An isoleucine at the start of a helix marked the binding site on the target, the bacterial CsgBAC operon transcriptional regulatory protein. A 64-residue minibinder gathered its N-terminal loop and its first and third helices around that side chain.

Target sequence: MINFSGNLSSSRQIVFITHPSIQSQAFANYLTNTLSVRVTLHNINKPLTQRLPKESVILFDIAVSNKKLNGLWRDIIRSCAENPRLLIINSAQKYELYEMAQWPALYGVFRHDDDESRLIEGVKAVLNGEQTAELSVMHPAMYAADHTSIPTESSPLTERECEILNELRCGATNMDIARALFISENTVRTHLYNVFRKLSVKNRTQAVSWANEHLRH

Starting binder: SFTIPGVSDGELFRLLKSLRRAFENGDLIDPDEGTKFLYDRSPGMTLEEAKAVAKRVKEEMEAQ

Modelled complex:
Amino acid sequence: MINFSGNLSSSRQIVFITHPSIQSQAFANYLTNTLSVRVTLHNINKPLTQRLPKESVILFDIAVSNKKLNGLWRDIIRSCAENPRLLIINSAQKYELYEMAQWPALYGVFRHDDDESRLIEGVKAVLNGEQTAELSVMHPAMYAADHTSIPTESSPLTERECEILNELRCGATNMDIARALFISENTVRTHLYNVFRKLSVKNRTQAVSWANEHLRH
Amino acid sequence: SFTIPGVSDGELFRLLKSLRRAFENGDLIDPDEGTKFLYDRSPGMTLEEAKAVAKRVKEEMEAQ
């Protein structure tokens, strides 16, 4: 029960999206100890299991991503994060404005060969709400929170079932869904049962995977 | 959580990054070469720790 720096705020945390490995864990530990913040390591290939905390700093390791995953995570950050601050790390080249403009809430981009101290200073600056000197800032997070449209074409699901799947993509629990839709948890379970049967999936993880592939239409 | 008592988290991160790059570039091929790479560059790491780390890095690279 040792507090790092004694500054305990739920708003001071980092979500590190990458491949889990001893290298990424070592970096997460390094950030935790150097900046006195909570760092949560999240597998880039797995759906969210919890909602992202408000005002989370998101470190996105673009070197382990691809075009499909980039599109997916842009959608997740846009729709499921409240006031996030995004940093892209391990970029292979100088960013291209066109590509970087597509990311919501982008505060900075760091190359794989950037000096470590510059990366640490940049993360520290973003934790304090500042942008890095090298990058333009994009703040469309409010739009992401508002774009919960439900694609109805080609979908076998009702509008309510699509709403439920969108909440699942954001890591919502049954209680979260019940509150968001103003229905009981029992009603949520009934909808989920129907969704799982309609999609021929066995669990929430499979349902989220289906949603990530299909609800973009 | 993964730590090595004689090596700070920053040092460990830098060592692992360098080791992975050396394997990717073909400068090192087998885990014994990785063991030597780590042991030579980190006085705070025992030979047993270096061997375990090099094996773990190689396994993780092959799984990805």
């Amino acid at each position: 029960m040792i507090n790092f720096s004694g500054n305990l705020s739920s708003s001071r945390q980092i979500v590190f999206i990458t491949h889990p490995s001893i290298q990424s864990q070592a970096f997460a530990n390094y950030l935790t100890n150097t900046l006195s913040v909570r760092v949560t390591l999240h597998n880039i290939n797995k759906p969210l299991t919890q909602r992202l905390p408000k005002e989370s700093v998101i470190l996105f390791d673009i070197a382990v991503s691809n075009k499909k995953l980039n599109g997916l995570w842009r959608d997740i950050i846009r729709s499921c994060a409240e006031n996030p601050r995004l940093l892209i790390i391990n970029s292979a080249q100088k960013y291209e404005l066109y590509e970087m403009a597509q990311w919501p809430a982008l505060y900075g981009v760091f190359r794989h060969d950037d000096d470590e101290s510059r990366l640490i200073e940049g993360v520290k600056a973003v934790l304090n709400g500042e942008q890095t000197a090298e990058l333009s800032v994009m703040h469309p997070a409010m739009y992401a929170a508002d774009h919960t449209s439900i694609p109805t074409e080609s979908s076998p699901l009702t509008e309510r079932e699509c709403e439920i799947l969108n909440e699942l993509r954001c890591g919502a629990t049954n209680m979260d869904i019940a509150r968001a839709l103003f229905i009981s948890e029992n009603t949520v379970r009934t909808h989920l049962y129907n969704v799982f049967r309609k999609l021929s999936v066995k669990n929430r993880t499979q349902a989220v995977s289906w949603a990530n592939e299909h609800l973009r239409h | 959580s993964f730590t090595i008592p004689g090596v700070s988290d920053g040092e460990l991160f830098r060592l692992l990054k360098s080791l992975r790059r050396a394997f990717e570039n073909g400068d090192l091929i087998d885990p014994d070469e990785g063991t030597k790479f780590l042991y030579d560059r980190s006085p705070g790491m025992t030979l047993e720790e270096a061997k375990a780390v090099a094996k773990r890095v190689k396994e993780e690279m092959e799984a990805q």

All structures and outcomes here were computed, and none was measured at the bench. Each variant was made from, and compared with, the best design so far, called the parent.

The first variant combined R20L and V57M. The binder's Arg20 had only grazed target Gln23, and its Val57 had grazed that isoleucine, Ile22. With both mutations, binding was expected to decrease sharply relative to the parent. The binder could no longer be placed reliably, which such light contacts did not explain.

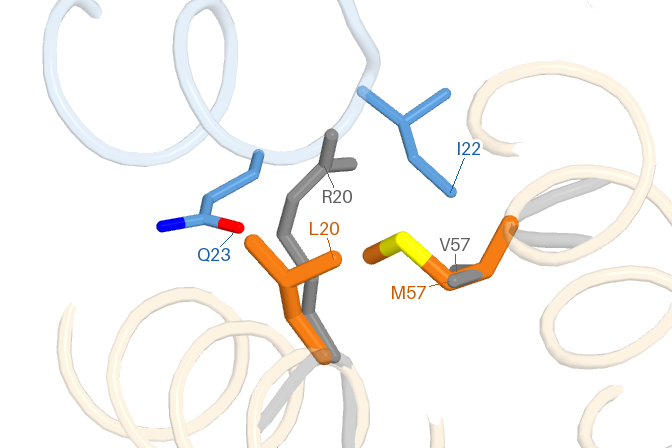
R20L and V57M laid onto the parent's pose near target Ile22 and Gln23, with old side chains gray, new ones orange and target residues blue. Only one of the repeated predictions is pictured each time, with dashes for its possible hydrogen bonds; the description keeps to bonds found in a majority of the models.

F2Y added a hydroxyl to the binder's Phe2, which lay against target Ile22 and made a backbone hydrogen bond to target Asn29. Under F2Y, the interface was predicted to become stronger, and this variant became the parent. Tyr2 stayed on Ile22, while both it and binder Ser1 lost their hydrogen bonds to Asn29, so the contacts left the gain unexplained.

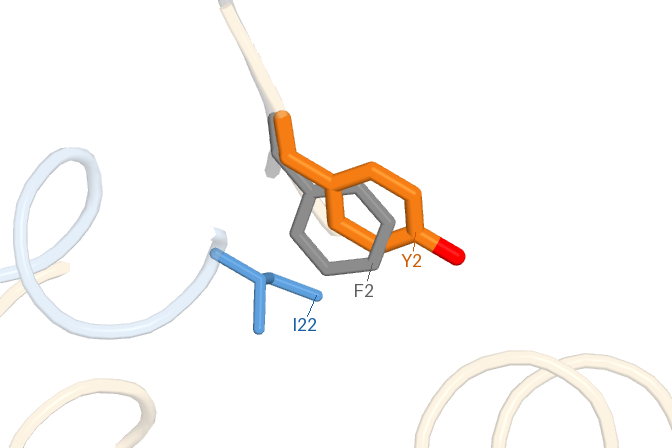
F2Y beside target Ile22.

Y2L replaced that ring on target Ile22 with a branched aliphatic side chain. Against the parent, predicted binding was far weaker. Leu2 still reached Ile22, but binder Ser1 lost its contact with target Gln25. A broad aromatic ring may have seated the loop better.

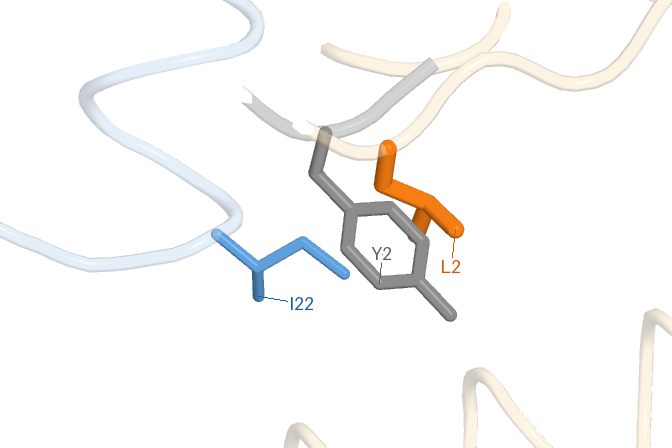
Y2L beside target Ile22.

S1L and Y2F changed the binder's Ser1, which rested on target Gln25, and its Tyr2, on target Ile22. Given this pair, modelled binding dropped. Leu1 merely brushed target Gln25 and Asn29, while Phe2 kept Ile22 and recovered the backbone bond to Asn29. This fitted the earlier preference for tyrosine, though Leu1 may have contributed.

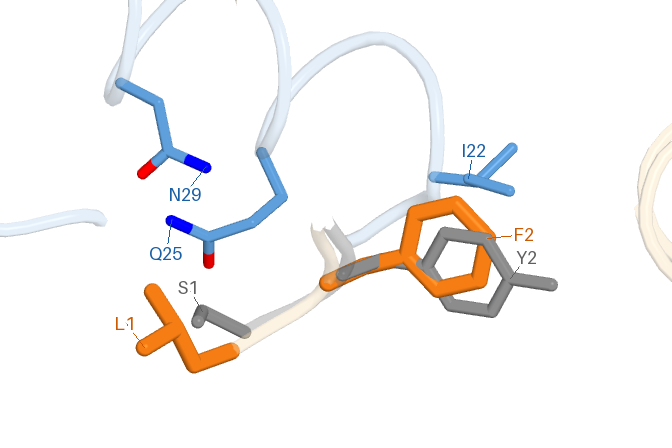
S1L and Y2F with target Ile22, Gln25 and Asn29.

Next came D9E with E60L. The binder's Asp9 lay against target Asn29 and Tyr30 and hydrogen-bonded to Asn33; its Glu60, in the third helix, touched target Ser21 and Ile22 and hydrogen-bonded to the Ile22 backbone. The prediction placed this variant far below the parent, with no dependable binding geometry. A leucine side chain cannot make that backbone bond, a plausible cost, although the longer Glu9 could also have hurt.

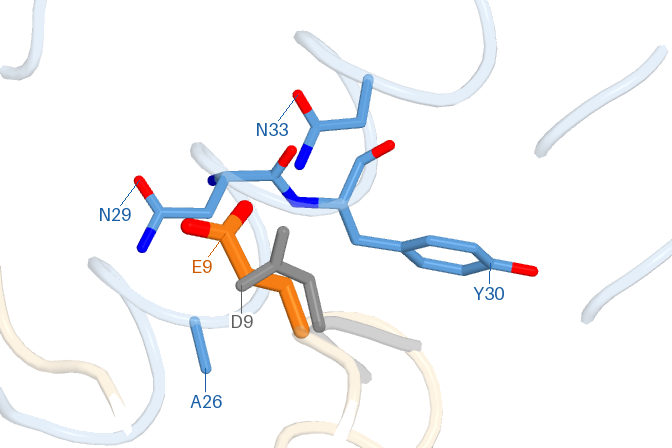
D9E laid onto the parent's pose near target Ala26, Asn29, Tyr30 and Asn33.

D9S and F13D shortened the same Asp9 and replaced the binder's Phe13, which sat on target Gln23, Ala26 and Phe27. Together they seemed to diminish predicted affinity greatly, and the binder's position became uncertain. Burying a carboxylate on a largely nonpolar patch was probably costly, but its effect was not separated from the serine's.

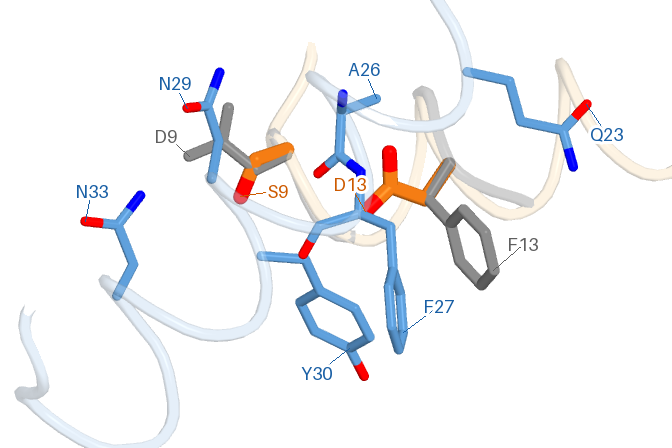
D9S and F13D laid onto the parent's pose near target Gln23, Ala26, Phe27, Asn29, Tyr30 and Asn33.

K17A trimmed Lys17 in the binder's first helix, which in this parent only skimmed target Gln23 and His112. Once it was trimmed, binding was expected to decrease steeply. No convincing complex emerged. The lysine had hydrogen-bonded to the His112 backbone in the starting design, so its reach or charge may have mattered more than one structure showed.

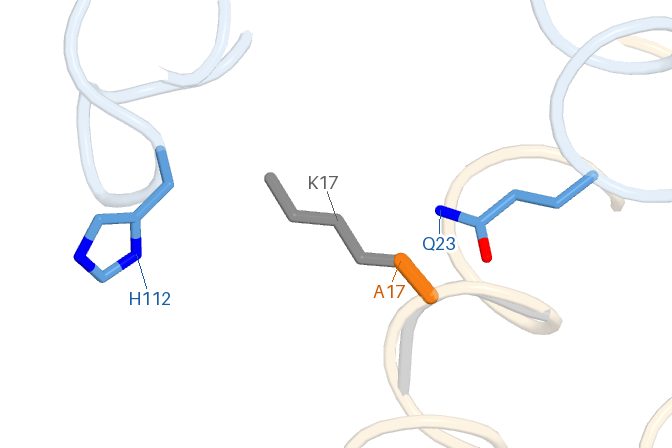
K17A laid onto the parent's pose near target Gln23 and His112.

F13W enlarged the binder's ring over target Gln23, Ala26 and Phe27. Under this mutation, the modelled interface became stronger, and the tryptophan was carried forward. Trp13 kept Ala26 and Phe27, gave up Gln23, and reached target Tyr30 and Glu116. The larger indole probably covered more of the aromatic surface along the target's helix.

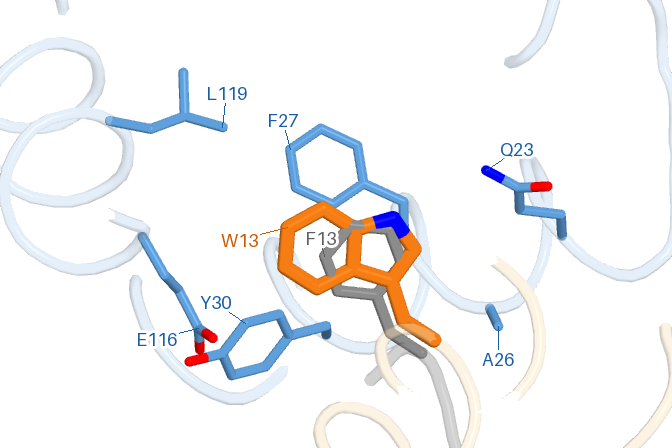
F13W among target Gln23, Ala26, Phe27, Tyr30, Glu116 and Leu119.

K17A was then paired with E60N. In this parent, binder Lys17 and Glu60 hydrogen-bonded to the target backbone at His112 and Ile22, respectively. Compared with the parent, predicted binding was much weaker, and the docking was unreliable. K17A alone had already had that effect, so little could be learned about Asn60.

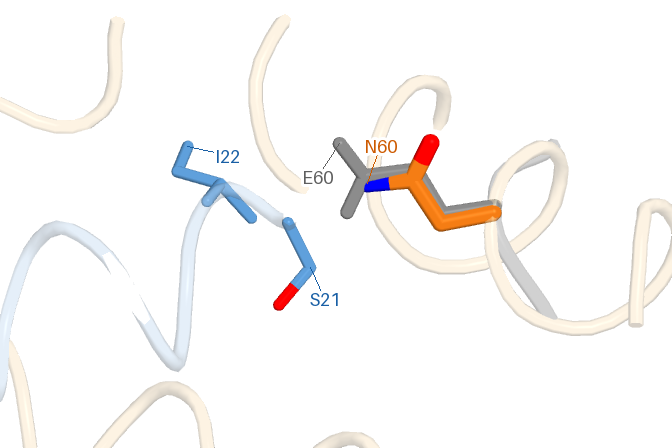
E60N laid onto the parent's pose near target Ser21 and Ile22.

L16A shrank the binder's Leu16, which pressed on target Ile22 and Gln23, while P31V changed a proline in its second helix with no lasting target contact. Given both mutations, computed binding rose, and both entered the parent. Ala16 kept only Gln23, and Val31 stayed off the interface. Binder Leu12 gained target Ile22, and Trp13 gained target Gln23 and Leu119, while Glu60 stopped leaning on Ile22 but kept its backbone bond. Less bulk may have let the first helix settle closer, though Val31 could have acted through the fold.

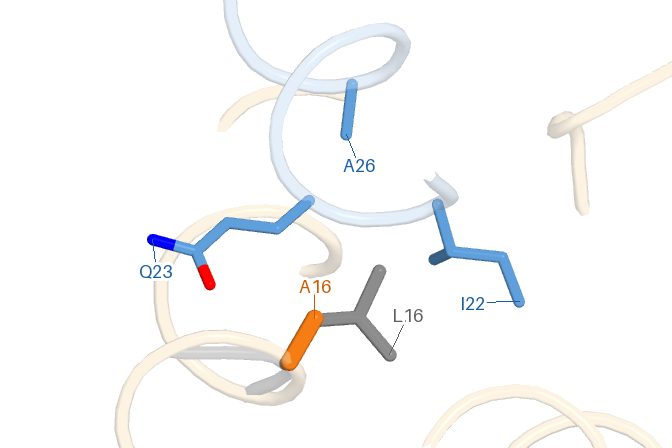
L16A with target Ile22, Gln23 and Ala26.

D9I put a branched hydrophobic residue where binder Asp9 met target Asn29, Tyr30 and Asn33. The calculation placed it far below the parent. Ile9 touched target Ala26, Asn29 and Tyr30 but could not hydrogen-bond to Asn33. Binder Trp13 also lost target Gln23, and Lys17 lost its bond to target His112, suggesting that the added bulk shifted the helix.

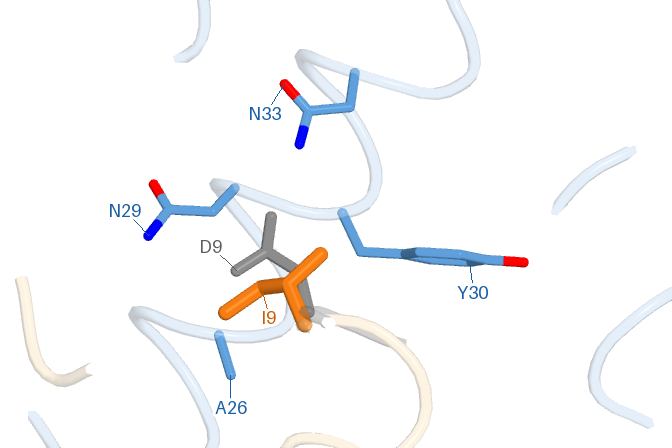
D9I with target Ala26, Asn29, Tyr30 and Asn33.

D9M and L12I altered that same aspartate and the binder's Leu12, which rested on target Ile22 and Ala26. The pair appeared to diminish modelled affinity severely. Met9 kept target Asn29 and Tyr30 without the Asn33 bond, and Ile12 kept only Ala26. Either excess length at position 9 or poorer packing at position 12 could have been responsible.

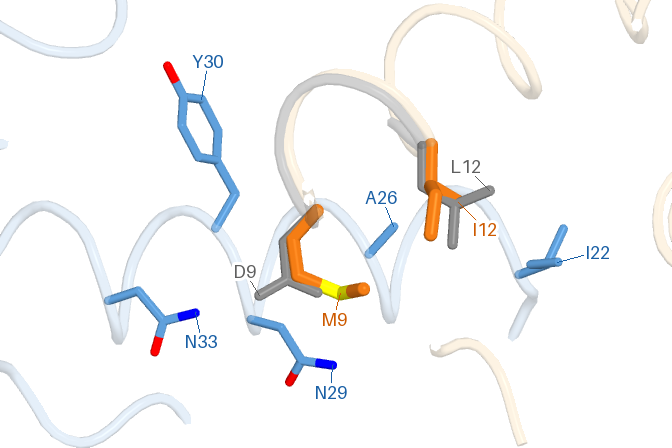
D9M and L12I with target Ile22, Ala26, Asn29, Tyr30 and Asn33.

D9N and R21Q neutralized binder Asp9, still bonded to target Asn33, and binder Arg21, which grazed target His112. With these mutations, binding was expected to stay about level, and the parent was retained. Asn9 lay on target Asn29 and Tyr30 without bonding to Asn33, and Gln21 made no persistent contact. Unless the mutations offset each other, position 9 needed neither its charge nor that bond.

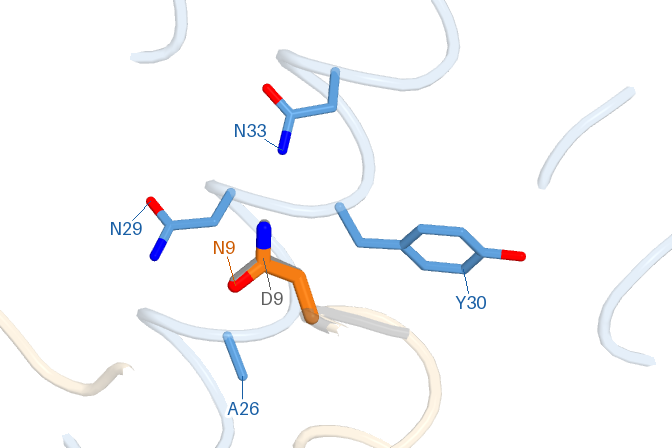
D9N with target Ala26, Asn29, Tyr30 and Asn33.

K17L replaced binder Lys17, now lying along target Gln23 and bonded to the backbone of target His112. Under K17L, the interface was predicted to become far weaker. Leu17 scarcely reached Gln23, and binder Leu12 lost target Ile22. As with alanine, the likely problem was the missing long, amine-tipped side chain.

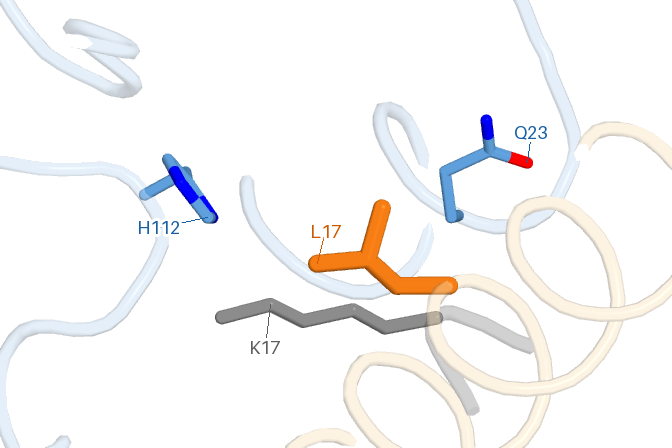
K17L with target Gln23 and His112.

E60K reversed the charge of binder Glu60, which touched target Ser21 and bonded to the Ile22 backbone. Set against the parent, computed binding was far weaker, with no trustworthy placement of the binder. The start of a helix exposes backbone NH groups, which probably welcomed a carboxylate and offered nothing to lysine, itself a hydrogen-bond donor.

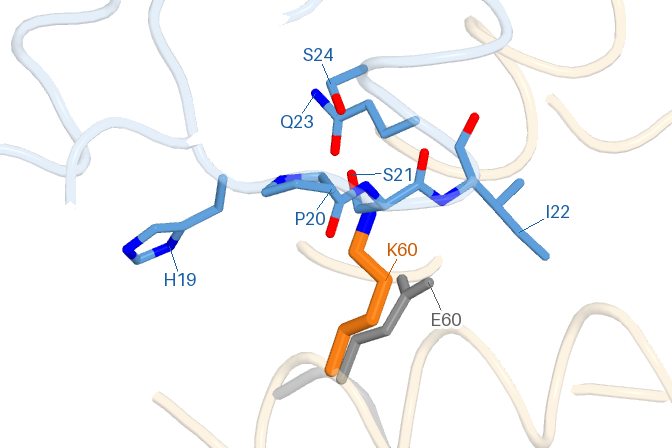
E60K laid onto the parent's pose near target His19, Pro20, Ser21, Ile22, Gln23 and Ser24.

D9A cut back binder Asp9 at target Asn29, Tyr30 and Asn33, and D27E lengthened a binder loop residue without stable target contact. Given these mutations, predicted binding rose, and both were kept. Ala9 still met Asn29 and Tyr30 without the Asn33 bond, while Glu27 remained off the interface. A small, helix-favoring residue may have fitted without the cost of burying a charge, though the alanine was never tried alone.

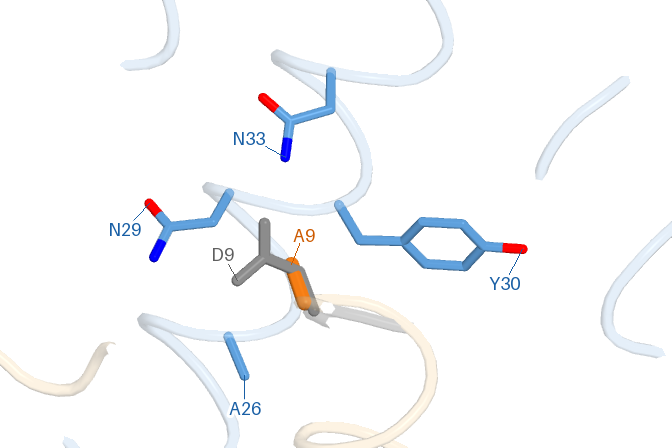
D9A with target Ala26, Asn29, Tyr30 and Asn33.

That variant was the best overall, carrying F2Y, D9A, F13W, L16A, D27E and P31V. Its interface was modelled with confidence, and it was predicted to bind far better than the starting design.

Final binder: SYTIPGVSAGELWRLAKSLRRAFENGELIDVDEGTKFLYDRSPGMTLEEAKAVAKRVKEEMEAQ

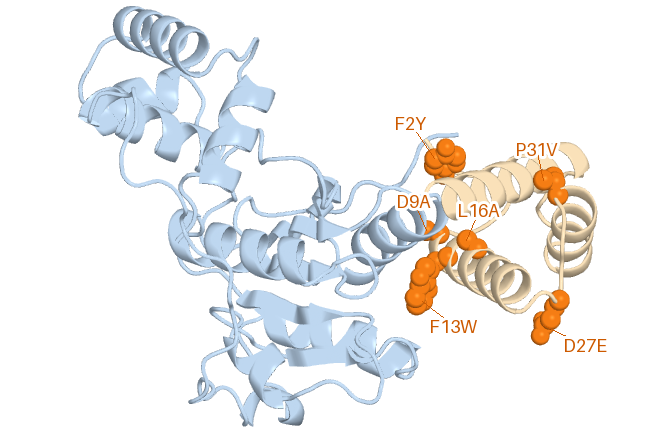
The final complex, with the target pale blue, the binder pale orange and side chains that differ from the start as orange spheres.

For this target, the predictions favored a binder helix with a large aromatic residue at position 13, tryptophan over phenylalanine, covering target Ala26, Phe27 and Tyr30. They favored small neighbors at positions 9 and 16, though each alanine arrived with a second mutation. Target Ile22 was enclosed by binder Tyr2, Leu12, Val53 and Arg56, with tyrosine preferred at position 2. The polar residues to keep were binder Lys17, near target Gln23 and His112, and binder Glu60, at the backbone of target Ile22; the salt bridge from binder Arg14 to target Glu116 was present at the start and the end but went untested. The predictions argued against leucine at position 2, bulky hydrophobic residues at 9, nonpolar replacements at 17, a positive charge at 60 and, less certainly, an acid at 13.